# Substitutions in a nanobody against a phage tail protein

Target, the phage tail protein of *Pseudoalteromonas rubra*: MKLKKLANLKNVRIEMPIDFELGGVAFKFTALVKLVTQADIDDINKNKTSDPEIVSQLLVGWTGFTDEGEDVPYSQGVKAEMLAFPGIANRLATACLQAQYAVQEKN

Starting nanobody, numbered sequentially: QVQLQESGGGLVQPGGSLRLSCAASGDISSFYFMGWYRQSPGKQRELVATIGSFGSTFHVYSVKGRFTISRENAKNAWYLQMNSLKPEDTGVYYCHAVIRYEPGSWGQGTQVTVSS

Structure prediction before any mutation:
């Protein structure tokens, strides 16, 4: 990496609001999405990466996630449980990819 | 491969409105999201708004409250309703679709000019 400041982008987490319902069950939280390069996105397409795998690569945290009033900390176990449902996996993969193209102008 | 065509651009006075359309040819049943971008003279192409395949929307701060991205239900078309237009909104507007397993697709652009 010839431009060393680019290494600091590895620490960037894009905040992406999640608010959807699947089968009457609501999922509302703020996703923390890893920033990646166009080459990484091209590899996702080239490798025909599945929705659960896209989420596994790009979703690296969340905040504000509750279950019956209790906070649900980010964990690989909870993430894996959600990704077992194709409808959830597709929505989260969409959000992770959409986040890559969301440009933050203020702050 | 999906092809996109923008329309609805034109010359309008400050404070005016335009509605841009993006029509897709081909199968978009597997798209992740669509976005509107714009390029002003001498500047790089910038995001304006996106809409996900499940209806989630994002608008950049400079257009929030003035522009609305939407999708026509059961159609291969997306829209950008632009209200309260300002001279700084002048540029070529492009639609962009990100589709499962494919490189993203871009339209050819439609010119929007806001001038008194």
């Amino acid at each position: 990496m010839k431009l060393k400041k680019l290494a600091n982008l590895k620490n960037v987490r894009i905040e992406m609001p999640i608010d959807f319902e699947l089968g009457g069950v609501a999922f509302k939280f703020t996703a923390l999405v890893k920033l990646v390069t166009q080459a990484d996105i091209d590899d996702i397409n080239k490798n025909k990466t599945s929705d659960p795998e896209i989420v596994s690569q790009l979703l690296v945290g969340w905040t504000g996630f509750t279950d019956e009033g209790e906070d649900v900390p980010y964990s690989q176990g909870v993430k894996a449980e959600m990704l077992a449902f194709p409808g959830i996996a597709n929505r989260l993969a969409t959000a992770c990819l959409q986040a890559q193209y969301a440009v933050q102008e203020k702050n | 491969q999906v092809q996109l065509q923008e329309s609805g651009g034109g010359l309008v006075q400050p404070g005016g409105s335009l509605r841009l359309s993006c029509a897709a040819s081909g199968d978009i049943s597997s798209f992740y999201f669509m976005g509107w971008y714009r390029q002003s003279p001498g500047k790089q192409r910038e995001l304006v708004a996106t809409i996900g395949s499940f209806g989630s929307t994002f608008h950049v701060y400079s257009v929030k409250g003035r522009f609305t991205i939407s999708r026509e239900n059961a159609k291969n078309a997306w829209y950008l309703q632009m209200n309260s237009l300002k001279p700084e909104d002048t540029g070529v507007y492009y639609c962009h679709a990100v589709i499962r397993y494919e490189p993203g697709s871009w339209g050819q652009g439609t010119q929007v000019t806001v001038s008194s």

All structures and binding outcomes here were computed, and none was tested experimentally.

## Round 1: S53E/Y101Q

In the starting nanobody, the initial parent sequence, CDR2 Ser53 grazed target Thr94 and CDR3 Tyr101 lay against target Lys48. With glutamate and glutamine in their places, computed binding went down sharply. No reliable pose emerged, so contacts could not explain the loss.

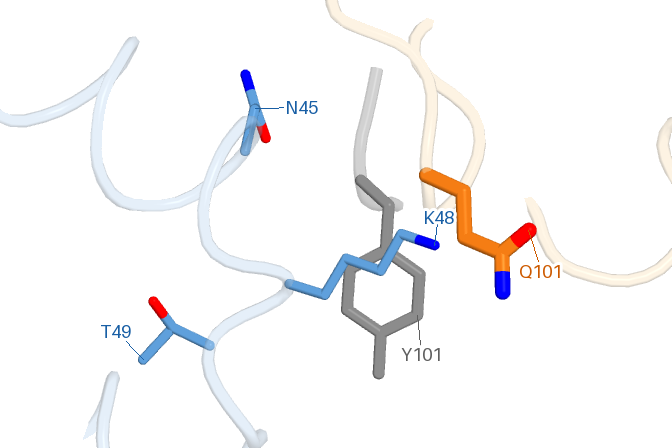
Y101Q near target Asn45, Lys48 and Thr49, with the old side chain gray, the new one orange and target residues blue. The close-ups each come from a single predicted structure, whose polar contacts are dashed; some don't hold up in repeat predictions, and the text doesn't count them.

## Round 2: S56T/Y101E

CDR2 Ser56 hydrogen-bonded to target Gln98, while binder Tyr101 met target Lys48. The variant underperformed in silico and could not be placed with confidence. Offering that lysine an opposite charge was apparently not enough in this pairing.

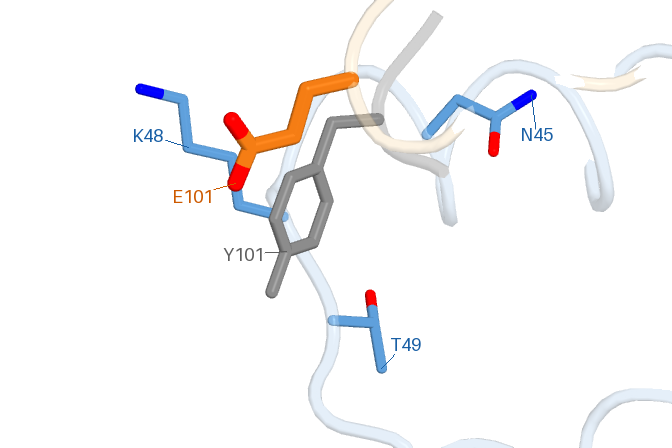
Y101E beside target Asn45, Lys48 and Thr49.

## Round 3: F33N/F58Y

CDR1 Phe33 nestled against Leu97, Gln98 and Tyr101 on a target helix, and CDR2 Phe58 rested on target Ala102. The modelled interaction got much weaker, leaving the pose uncertain. Small, polar asparagine probably covered the helix poorly, though the added hydroxyl at binder position 58 may also have mattered.

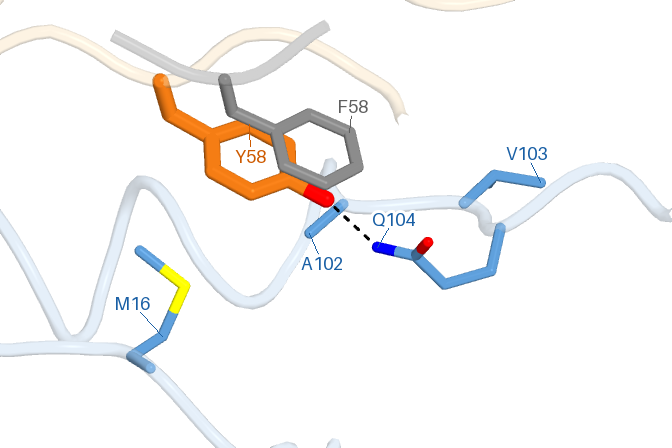
F58Y with target Met16, Ala102, Val103 and Gln104.

## Round 4: F33G/P103N

Glycine removed the binder's Phe33 ring from the same helix, and asparagine replaced CDR3 Pro103, which had no consistent target contact. Computed binding fell steeply, with no dependable pose. Lost packing was a plausible cause, as was extra flexibility in either loop.

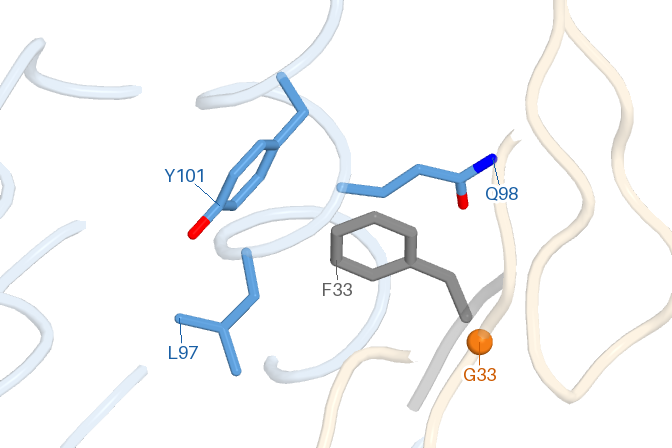
F33G laid onto the parent's pose, with target Leu97, Gln98 and Tyr101.

## Round 5: Y101R/E102T

In CDR3, Tyr101 leaned on target Lys48 and Glu102 made a backbone hydrogen bond to target Asn45. This pair underperformed badly in silico. Its geometry was unresolved, but adding a positive charge and removing a negative one may have been unfavorable near a lysine.

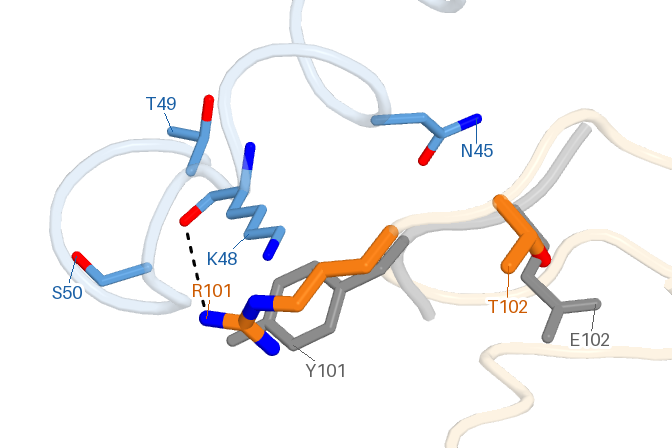
Y101R/E102T near target Asn45, Lys48, Thr49 and Ser50.

## Round 6: F33L/Y101R

Leucine replaced binder Phe33 on the target helix, and arginine again replaced the tyrosine beside target Lys48. The modelled interaction weakened, and no clear binding mode emerged. Leucine is hydrophobic but lacks a flat ring face, a possible cost that could not be separated from that of the arginine.

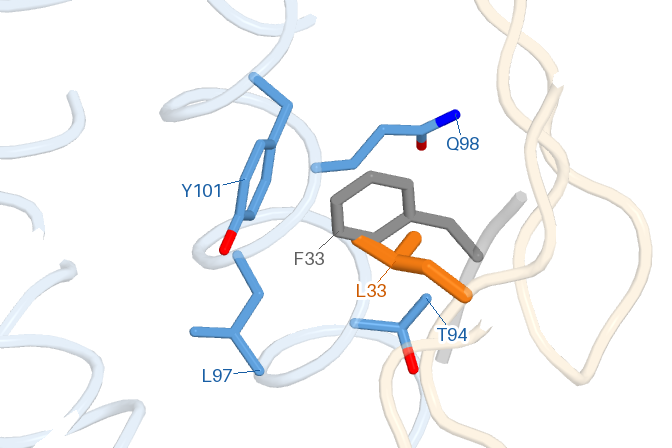
F33L with target Thr94, Leu97, Gln98 and Tyr101.

## Round 7: H96R/Y101P

CDR3 His96 had no lasting target contact, whereas binder Tyr101 touched target Lys48. Computed binding went down. The pose was doubtful, but proline may have constrained the loop, or arginine may have fitted poorly at its base.

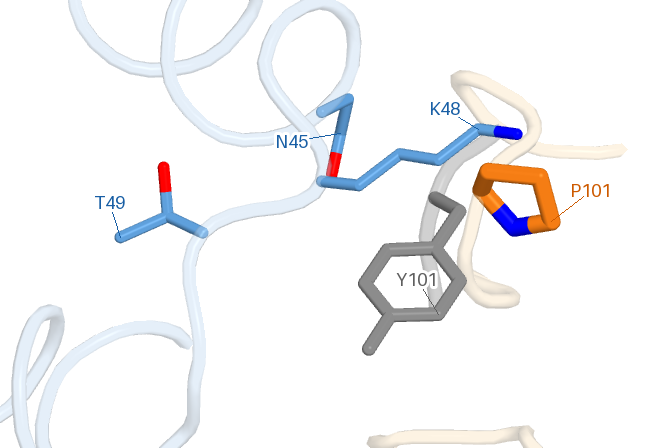
Y101P beside target Asn45, Lys48 and Thr49.

## Round 8: T50Q/F58L

In CDR2, Thr50 hydrogen-bonded to target Gln98 and Phe58 covered target Ala102. Computed binding stayed about level, and the parent sequence was kept.

Binder Gln50 preserved the bond to target Gln98 and also packed against it, while binder Leu58 found no steady partner. Binder Ser56 lost its bond to the same glutamine, but framework Tyr37 gained one to the backbone of target Tyr101. The gains and losses seemed to cancel.

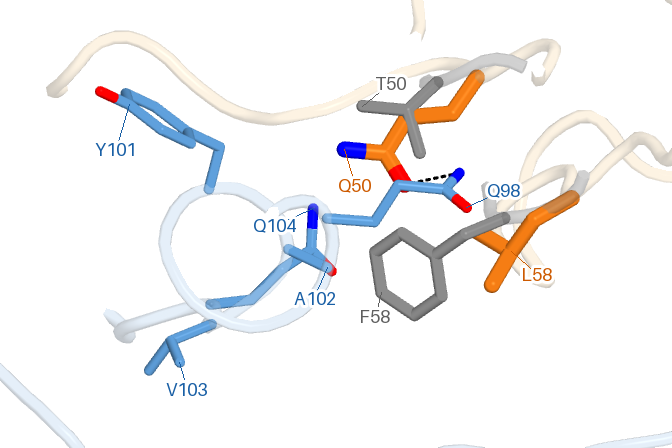
T50Q/F58L with target Gln98, Tyr101 and Ala102.

## Round 9: F33Y/F54M

Binder Phe33 sat against target Leu97, Gln98 and Tyr101, and CDR2 Phe54 against target Asn90 and Arg91. The modelled interaction became far weaker, without a trustworthy pose. Burying tyrosine's hydroxyl could have been costly, as could trading a rigid ring for flexible methionine.

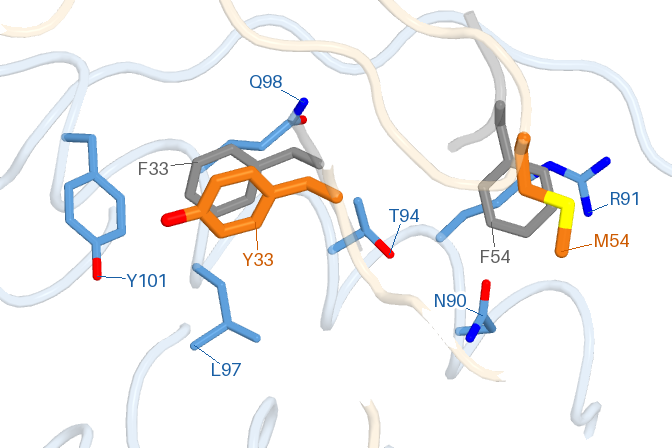
F33Y/F54M near target Asn90, Arg91, Leu97, Gln98 and Tyr101.

## Round 10: F33Y/Y101S

The binder's helix-facing Phe33 again became tyrosine, while its Tyr101, next to target Lys48, shrank to serine. The variant underperformed by a wide margin in silico and had no settled placement. A second large loss cast suspicion on F33Y, although neither round isolated it.

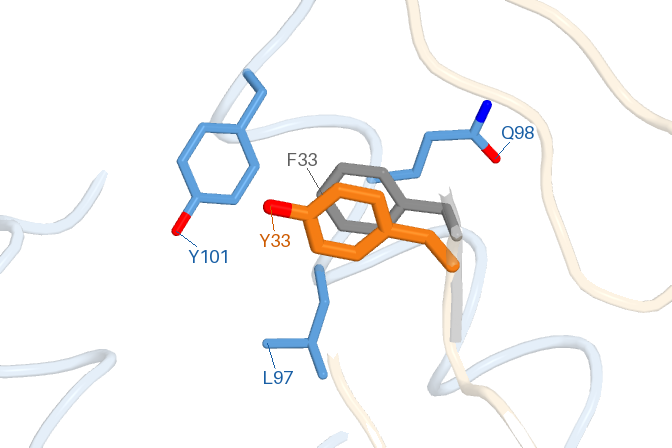
F33Y with target Leu97, Gln98 and Tyr101.

## Round 11: H96F/Y101Q

Phenylalanine replaced binder His96, which lacked a regular target partner, and glutamine replaced the tyrosine lying on target Lys48. The modelled interaction was essentially unchanged, so the parent sequence stayed.

Binder Phe96 only brushed target Tyr101, while binder Gln101 packed against target Lys48 and hydrogen-bonded to its backbone. Binder Arg100 gained a hydrogen bond to target Asn90, and binder Glu102 lost its bond to target Asn45. Glutamine could evidently serve here, suggesting that the loss in round 1 involved S53E or that particular combination.

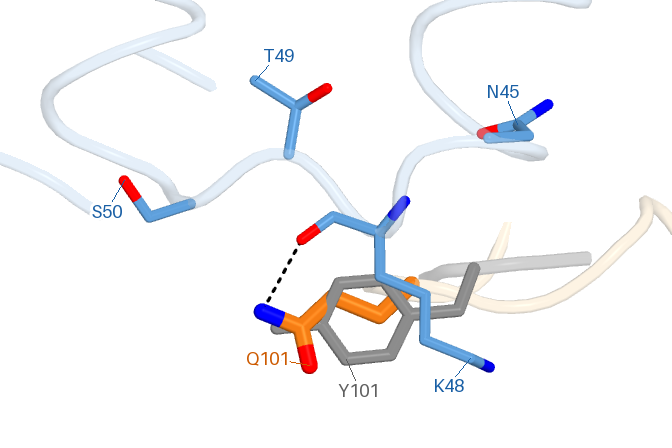
Y101Q beside target Asn45, Lys48, Thr49 and Ser50.

## Round 12: F33W/E102K

Tryptophan enlarged the binder's ring against target Leu97, Gln98 and Tyr101, and lysine reversed the charge of binder Glu102, whose backbone bonded to target Asn45. Computed binding dropped heavily. With no credible pose, crowding at the helix and charge repulsion remained only possibilities.

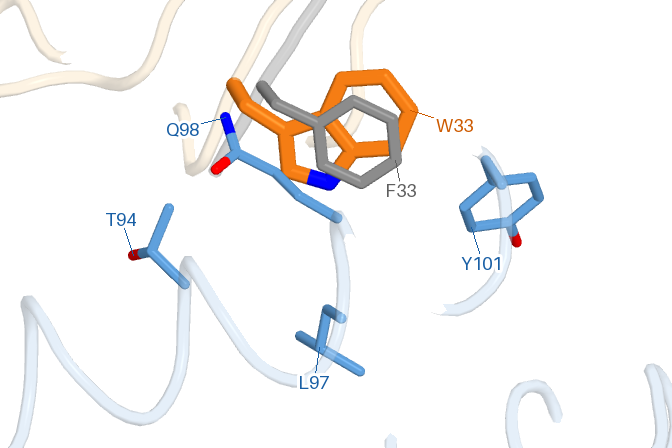
F33W with target Thr94, Leu97, Gln98 and Tyr101.

## Round 13: G52F/F58I

In CDR2, Gly52 scarcely reached target Thr94 and Gln98, while Phe58 lay on target Ala102. This variant far outperformed the parent sequence in silico and took its place.

Binder Phe52 packed against target Thr94 and Gln98, and binder Ile58 just skimmed the latter. Binder Phe54 lost its packing on target Asn90, and binder Ser56 its bond to target Gln98. The new ring probably filled space that glycine had left empty along the helix, although the two substitutions were never tested separately.

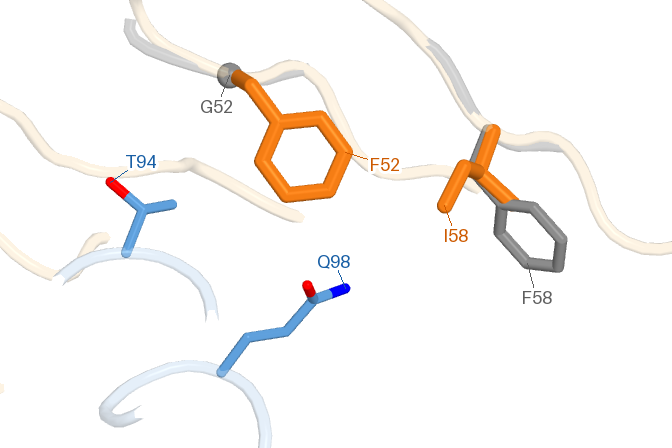
G52F/F58I near target Thr94 and Gln98, with the old binder laid onto the new pose.

## Round 14: Y32Q/S53D

In the new parent sequence, CDR1 Tyr32 hydrogen-bonded to target Asp51 and packed against target Thr94 and Leu97, while binder Ser53 grazed target Asn90. Computed binding went up, and both substitutions were carried forward.

Binder Gln32 only lightly touched target Thr94 and Leu97, as binder Asp53 did that threonine. However, the pose shifted: framework Tyr37 now packed against target Tyr101 and bonded to its backbone, and framework Leu47 met target Ala102. The gain may have come from this repositioning more than from the new side chains' own contacts.

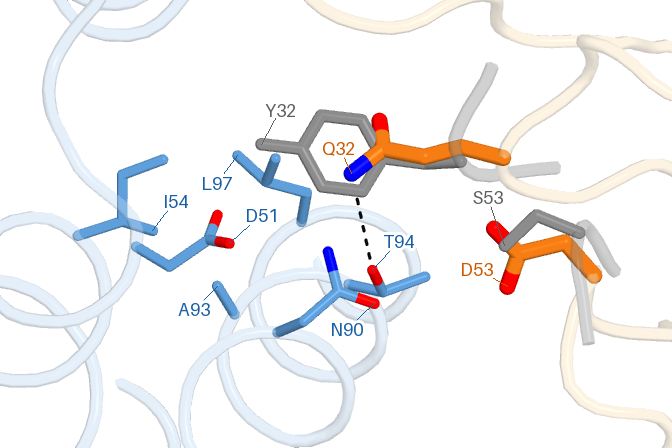
Y32Q/S53D with target Asp51, Asn90, Thr94 and Leu97.

## Round 15: F33H/F54E

Binder Phe33 retained its place on the helix, and binder Phe54 now lay against target Phe20, Arg91 and Thr94. The modelled interaction weakened greatly, and the pose became unreliable. Polar replacements probably sacrificed hydrophobic packing, despite the nearby arginine available to glutamate.

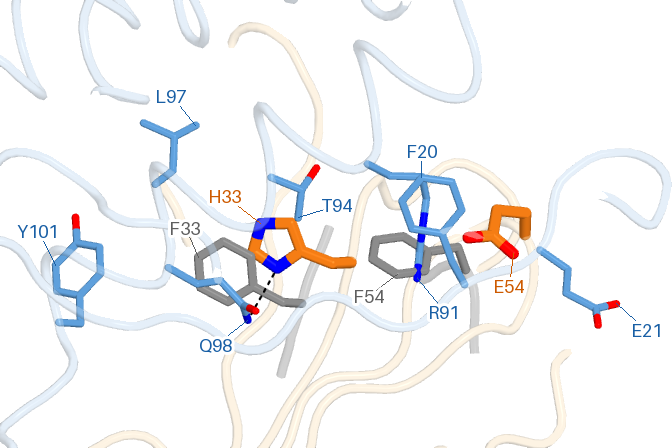
F33H/F54E near target Phe20, Arg91, Thr94, Leu97, Gln98 and Tyr101.

## Round 16: F33L/F52W

Binder Phe52 contacted target Met16, Thr94, Ala95 and Gln98, adjoining the helical patch under binder Phe33. Computed binding went far down, with no convincing pose. Tryptophan may have been too bulky for its site, or leucine an inadequate stand-in for the neighboring ring.

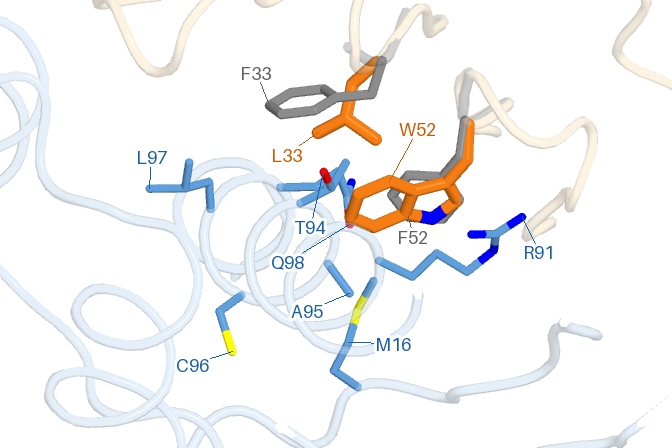
F33L/F52W laid onto the parent's pose, with target Met16, Thr94, Ala95, Leu97 and Gln98.

## Round 17: F33L/I58T

Leucine again replaced the binder's helix-facing Phe33, while threonine replaced binder Ile58, which had come to rest on target Met16 and Pro17. In silico, the variant underperformed severely, and its contacts could not be established. Both substitutions may have reduced nonpolar packing.

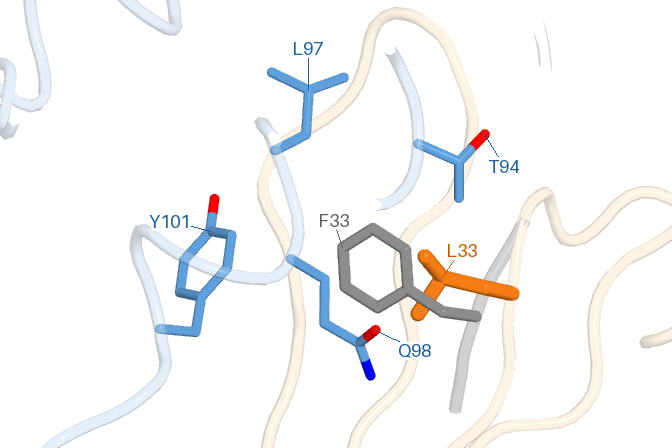
F33L with target Thr94, Leu97, Gln98 and Tyr101.

## The resulting design

The best design came from round 14 and carried Y32Q/G52F/S53D/F58I. It far outperformed the starting nanobody in silico, with moderate confidence in its predicted interface.

Final sequence: QVQLQESGGGLVQPGGSLRLSCAASGDISSFQFMGWYRQSPGKQRELVATIFDFGSTIHVYSVKGRFTISRENAKNAWYLQMNSLKPEDTGVYYCHAVIRYEPGSWGQGTQVTVSS

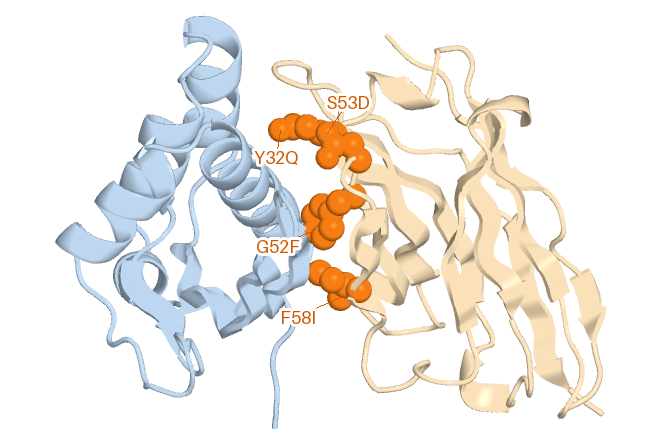
The final complex, with the target pale blue, the binder pale orange and side chains that differ from the start as orange spheres.

## What this target wants from a binder

The predictions favor hydrophobic coverage of the target's helical face from Arg91 to Tyr101 and the adjoining strand residues Met16, Pro17 and Phe20. Binder Phe33, Phe52, Phe54 and Ile58 supplied most of it, while binder Tyr37, Leu47, His96 and Val98 gathered around target Tyr101 and Ala102.

Around that core, the models favor polar partners: binder Thr50 hydrogen-bonding to target Gln98, binder Ser56 to the backbone of target Asp19, and binder Arg100 forming a salt bridge with target Asp51. Binder position 101 appears to suit a side chain that can both pack and hydrogen-bond at the target's Lys48 loop, such as tyrosine or, in one pairing, glutamine.

Above all, the predictions favor keeping binder Phe33: every variant that replaced it underperformed, though each carried a second substitution. With the same caveat, they argue against methionine or glutamate at binder position 54, tryptophan at 52, threonine at 58, and charged residues, serine or proline at 101.